Mutations in a minibinder against a CheW-like domain-containing protein

Target, a CheW-like domain-containing protein from Pseudomonadota: MSSSAIQALDALERRFLEEALEAPVQNLERMKWVGTCLGIAGVPLLIGEGELEEIIETPNVMSIPGTKPWVLGVGSHMGGLIPIISGDVFFRKRPYAGRVRDYCMVLRRPGFYFGITLSGLERDMKFPLESRDMETAVDPDFADYTLGGFADGNRFLAVLDIDKLITDGDLSNAAANDPDSPEDQDNDQD

Starting minibinder, 63 residues: MERLRENIRLLFKLAGLEDVFEEGFEEFKKIKKKYPNMSLEEIAKLVIALIALSRKRKEAREN

Co-folded model of the target and the binder:
Amino acid sequence: MSSSAIQALDALERRFLEEALEAPVQNLERMKWVGTCLGIAGVPLLIGEGELEEIIETPNVMSIPGTKPWVLGVGSHMGGLIPIISGDVFFRKRPYAGRVRDYCMVLRRPGFYFGITLSGLERDMKFPLESRDMETAVDPDFADYTLGGFADGNRFLAVLDIDKLITDGDLSNAAANDPDSPEDQDNDQD
Amino acid sequence: MERLRENIRLLFKLAGLEDVFEEGFEEFKKIKKKYPNMSLEEIAKLVIALIALSRKRKEAREN
């Protein structure tokens, strides 16, 4: 994924929020954030409308030698190859002893087409855009990959930022094989 | 074909072998043509494993 494209999207969202803050109140109440609530490693999260390509049953995977611990392997989907990532291992950075999760979400960006396993799948949700909360604490293992969130009853649902997942995580980091890269080397540490 | 190439490149990247993706993808295509009933997953695993073994053997000989 191009960092200039990510920067452009971030700049657009920031400008939109700034303009919304200067708009009359009734216009702010008409703006909605729309997305889907799902779970990864037992943590409920939101993913924005249009960012989720699809939800699929986790395919049978074939392990690939030399891949990072969070790569379950490669499966088949729609006649093509798809790497499957363990959401449990990727975010918690430790081995996961549970059963392979039944479902994964498929994400697509330039140069990236993969599935991430889900611990749960709820429903589509909408929130007033002005209610996006940038201050409430998020599970530390997810904080680097989220951008604010929304209150839903007695829960706080952080919004998963797919572009951060791809650019700031091990998925896109060419230096992931660099000896200085944390936790993605073949070592016994979690 | 372009989608398959992109997907294979991602697999090489995840395996730490992106620097040899071009050679690896040519080998992938040769095996796919020679063994048309072998699954894409099996071919990808085979090519990546062979390249990884080749690197390990070369490294040991030079050390």

The site comprised target strands around V74, L81, P83 and F112, the loop from M62 to V71, and a helical patch at L171. The binder met it with helices 1 and 3. All structures and outcomes here were computed, so they are plausible guesses and not measurements. Each round mutated the best design so far, called the template.

Round 1 tried K13→R in helix 1, where the lysine grazed target F112, L171 and S172. The model said the mutation left the interface about as strong, and the template stayed. The arginine also made only glancing contacts, suggesting that either long, basic side chain suited this edge.

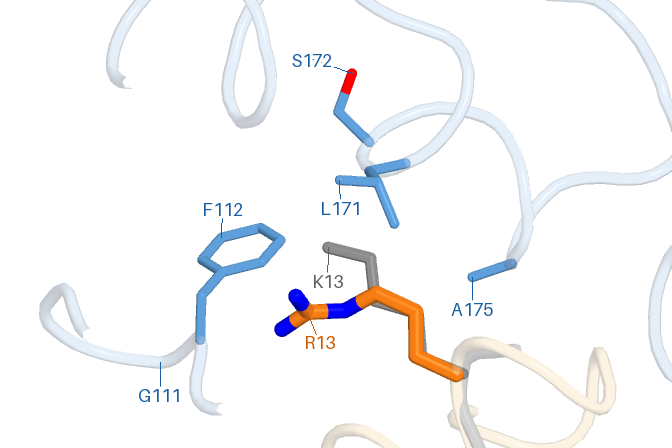
K13→R near target F112, L171 and S172, with the old side chain gray, the new one orange and target residues blue. Only one of the repeated predictions is pictured each time, with dashes for its possible hydrogen bonds; the text follows the consensus of the predictions, so the two can differ.

Round 2 tried L14→Y in helix 1, replacing a leucine that lay against target W70, V71 and P83. By the model's account, this likely diminished binding, and it was dropped. The tyrosine left P83, reached target I85 and L171, and hydrogen-bonded to the L171 backbone, while its own backbone bonded to that of target K68. The added contacts did not explain the loss; perhaps burying a polar hydroxyl cost more than its bond repaid.

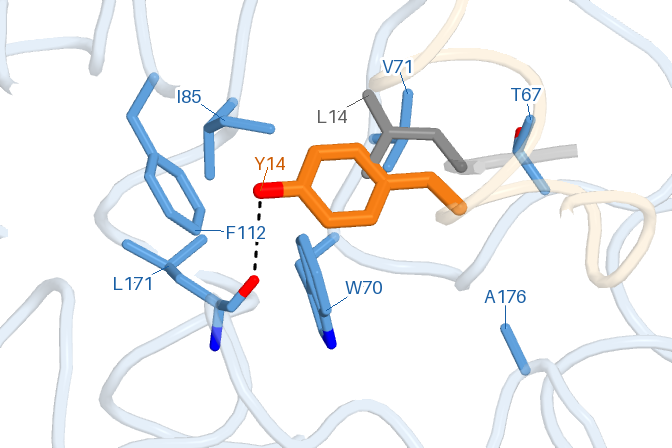
L14→Y among target W70, V71, I85 and L171.

Round 3 tried K45→R in helix 3, where the lysine rested on target M62. The arginine form was predicted to perform better than the template and replaced it. R45 kept the M62 contact and hydrogen-bonded to both the backbone and side chain of target S63. Its branched polar tip probably engaged the loop more readily than lysine's amine.

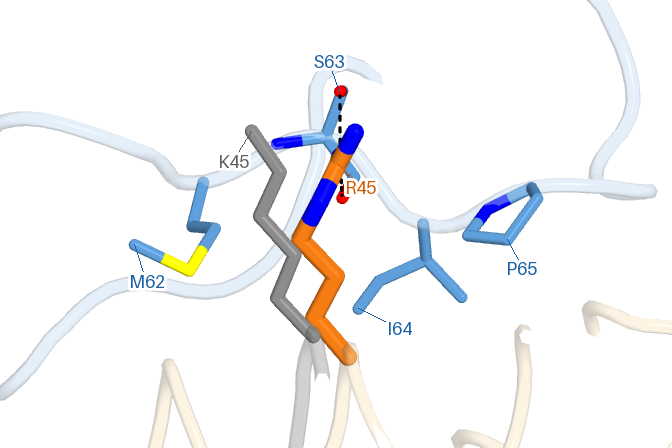
K45→R beside target M62, S63, I64 and P65.

Round 4 tried R45→Q, replacing the arginine that held target M62 and S63. The computed effect on binding was neutral, so R45 stayed. Glutamine retained the M62 packing and the bond to the S63 backbone, which suggested that these mattered more than positive charge.

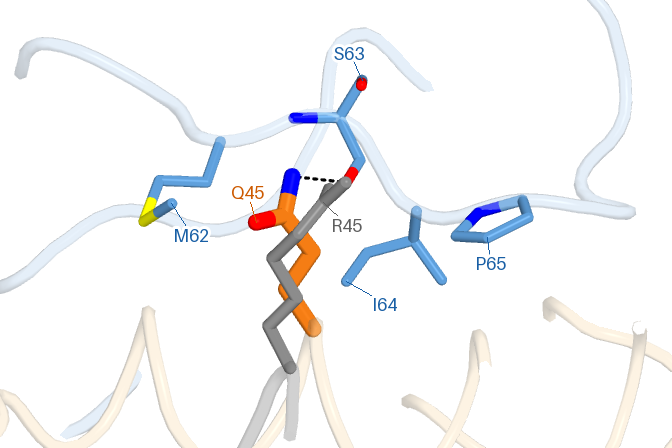
R45→Q beside target M62, S63, I64 and P65.

Round 5 tried N7→P in helix 1, where the asparagine hydrogen-bonded to the backbone of target L81. The prediction was a better binder, which became the template. Proline traded the bond for packing against L81, while binder L4 and E42 lost contact with target L81 and M62, respectively. Proline often disrupts helices, but here its compact nonpolar ring may have suited the greasy surface.

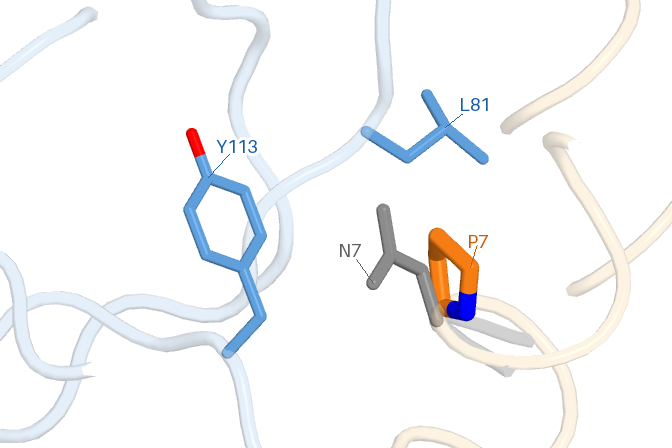
N7→P near target L81 and Y113.

Round 6 tried K13→D, at a lysine now lying against target F112 and S172. The model said this weakened the interface, and K13 stayed. Aspartate found no lasting contact. It may have been too short to reach the target, or its negative charge may have been unwelcome.

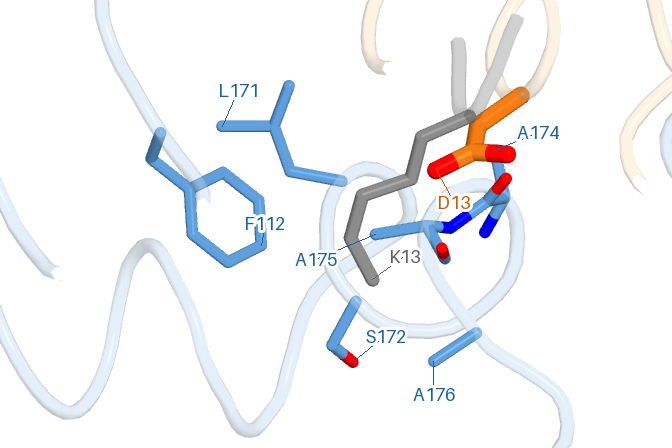
K13→D near target F112, L171, S172 and A174.

Round 7 tried A15→K in helix 1, where the alanine brushed target G66 and T67. From what the model said, this likely diminished binding greatly, and it was discarded. The variant could not be placed reliably on the target. A long, charged side chain plausibly had no room so near the loop.

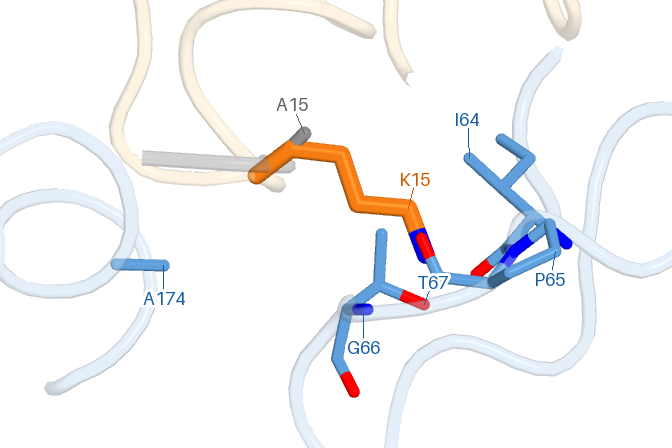
A15→K laid onto the earlier design's pose, near target I64, G66 and T67.

Round 8 combined L14→F with L40→S and R45→Y in helix 3. On the target, L14 had touched W70, V71 and P83, L40 had touched G79, G80 and L81, and R45 had touched M62. This form was predicted to perform far worse than the template and was dropped. F14 reached target T67, I85 and L171, S40 kept only L81, and Y45 spread onto I64 and P65. Losing the leucine's bulk at 40 or the arginine's polar tip could have hurt, but no mutation was isolated.

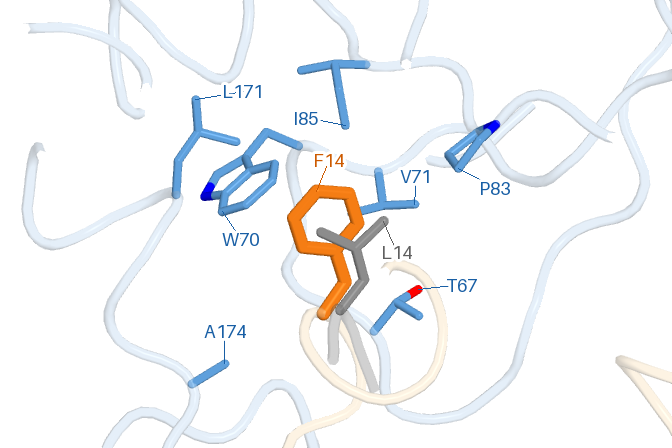
L14→F among target T67, W70, V71, I85 and L171.

Round 9 paired K13→R with L14→F, replacing the lysine on target F112 and S172 and the leucine on W70, V71 and P83. The modelled effect on binding was positive, and both entered the template. R13 touched the target only lightly. F14 nestled among target T67, W70, V71, I85 and L171, with a backbone hydrogen bond to K68, and binder L4, P7 and R45 gained packing. Since K13→R had been neutral on an earlier template, a ring without tyrosine's hydroxyl seemed the likelier cause, though L14→F was never tested alone.

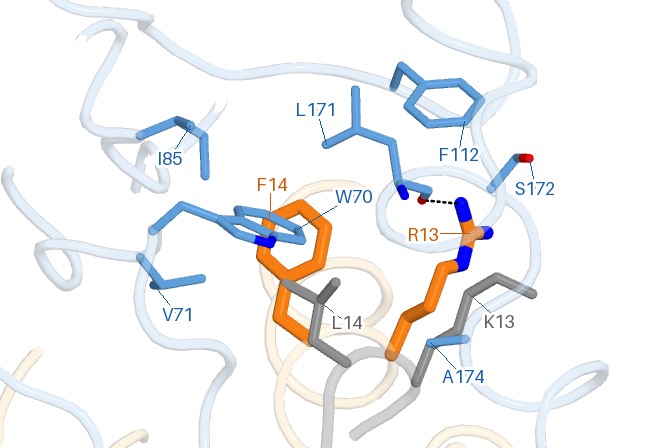
L14→F and K13→R near target W70, V71, F112 and L171, with the old binder laid onto the new pose.

Round 10 combined R13→E, A15→I and E62→M. R13 had skimmed target G111, F112, L171 and A174, A15 had skimmed G66 and T67, and binder E62 in helix 3 had no stable contact. The prediction was a much worse binder, and the template stayed. I15 pressed on target I64 and T67, the binder shifted, and its E6 lost a salt bridge to target R108 and a hydrogen bond to the G111 backbone. Bulk at 15 may have displaced the helix, though the acid at 13 could also have contributed.

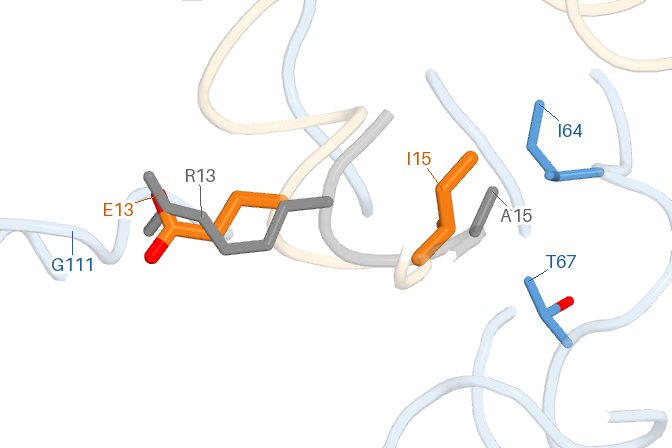
A15→I and R13→E near target I64, T67 and G111, with the old binder laid onto the new pose.

Round 11 combined R3→Q, E6→T and F14→D in helix 1. R3 had no lasting contact, E6 bonded to target R108, G111 and F112, and F14 filled the pocket by target W70 and L171. The model said the set severely weakened the interface, and it was discarded. No dependable binding geometry emerged. A charge in a hydrophobic pocket and the loss of E6's salt bridge were both plausible causes.

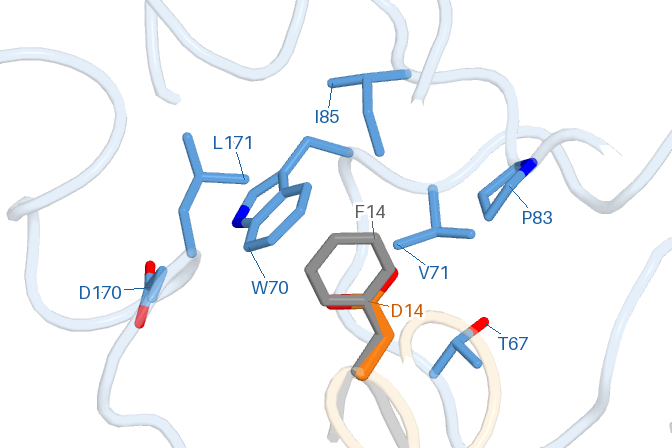
F14→D laid onto the earlier design's pose, among target W70, V71, I85 and L171.

Round 12 tried R13→H, where the arginine lightly touched target G111, F112, L171 and A174. According to the model, this likely had little effect on binding, so R13 stayed. Histidine hydrogen-bonded to the target L171 backbone and lay against S172 and A174, but binder P7 and R45 came off target P83 and I64, respectively. The gains and losses may have cancelled.

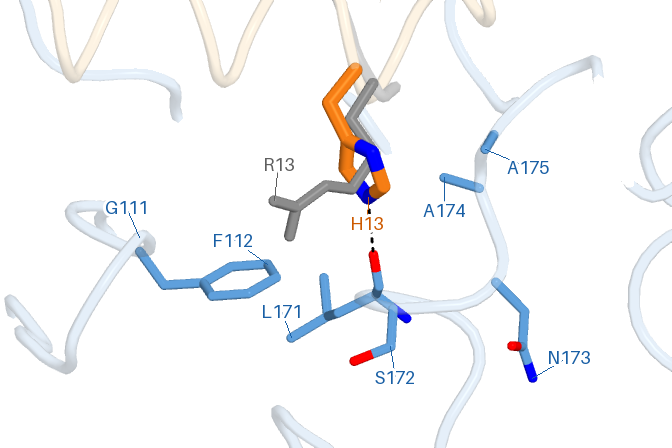
R13→H near target F112, L171, S172 and A174.

Round 13 paired L11→A in helix 1 with L40→P in helix 3. L11 had covered target V74 and P83, and L40 had covered L81. This form was predicted to perform far below the template and was dropped. Its placement on the target was uncertain. Removing both leucines probably stripped central hydrophobic packing, and proline may also have disturbed helix 3.

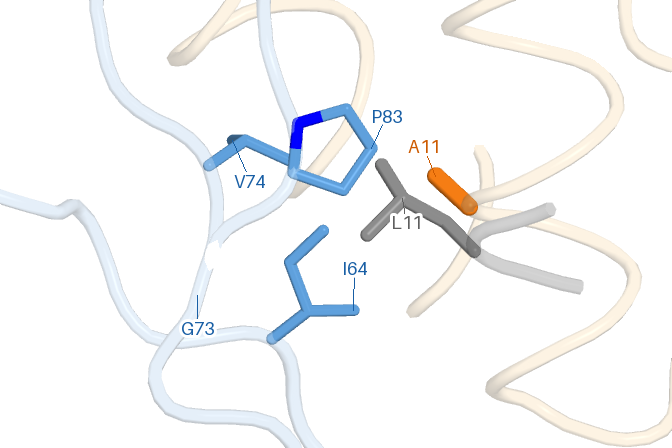
L11→A near target I64, G73, V74 and P83.

Round 14 combined A44→V, I51→S and A52→G in helix 3. A44 had just reached target I64 and L81, while the other two made no steady contact. The computed effect on binding was positive, and all three were carried forward. V44 settled against target L81, binder F28 lost its contact there, and S51 and G52 stayed off the target. Valine may have filled a small gap, but its share of the gain was not isolated.

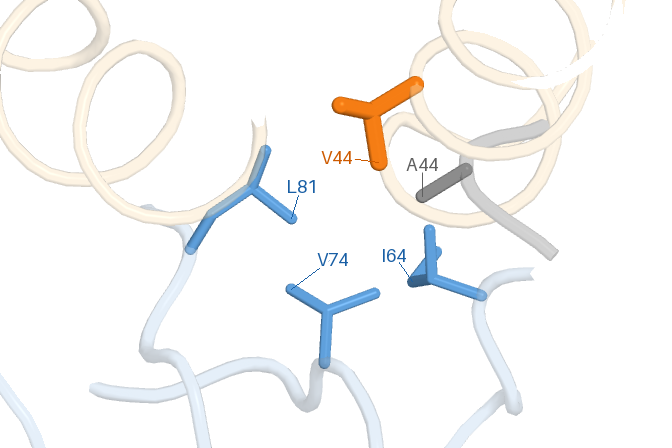
A44→V near target I64, V74 and L81.

Round 15 combined P7→Y, L10→I and G16→K. P7 had rested on target L81 and P83, L10 in helix 1 on P83, F112 and F114, and the loop residue G16 had grazed A174. The prediction was a far worse binder, and the template stayed. With no trustworthy pose, contacts could not explain the result, though a bulky tyrosine at 7 might have crowded the interface.

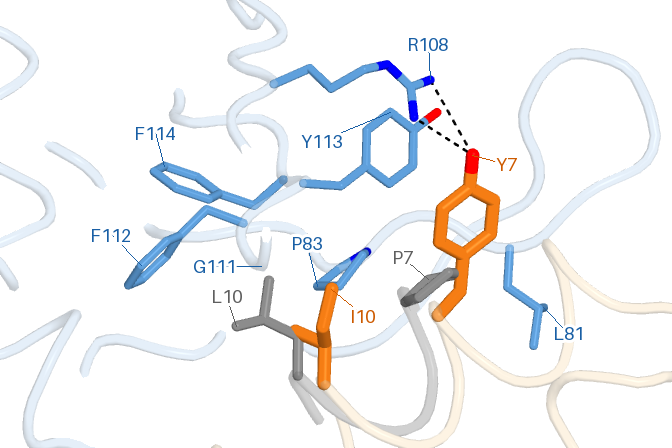
L10→I and P7→Y near target L81, P83, F112 and F114.

The best design came from round 14 and carried N7→P, K13→R, L14→F, A44→V, K45→R, I51→S and A52→G. It was predicted to bind far better than the start, with a confidently modelled interface.

Final design: MERLREPIRLLFRFAGLEDVFEEGFEEFKKIKKKYPNMSLEEIVRLVIALSGLSRKRKEAREN

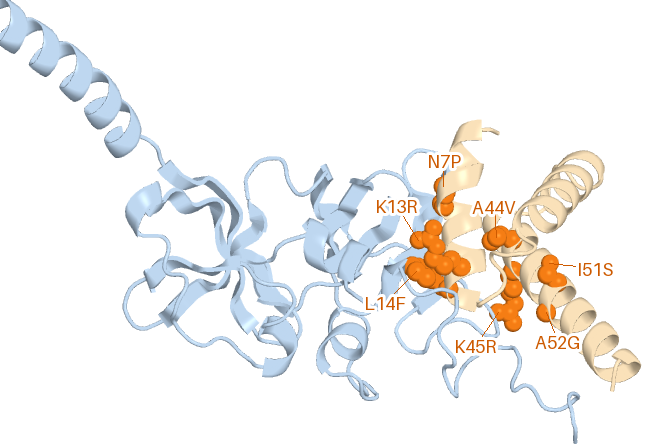
The final complex, with the target pale blue, the binder pale orange and side chains that differ from the start as orange spheres.

The predictions favored hydrophobic cover over target V74, L81, P83 and F112, supplied by binder L4, P7, I8, L10, L11, L40 and V44, with F14 in the pocket by target W70, I85 and L171. Polar anchors flanked this core: binder E6 paired with target R108, and E41 bonded to target S76. Binder position 45 did best with arginine or glutamine, which could both lie on target M62 and bond to the S63 backbone. Position 13 accepted lysine, arginine or histidine, and position 15 appeared to need a small side chain.

The predictions argued against aspartate at binder position 13, tyrosine at 14 and especially lysine at 15. Less certainly, because those mutations came in groups, they also disfavored a charge at 14, a large ring at 7, and giving up E6 or the leucines at 10, 11 and 40.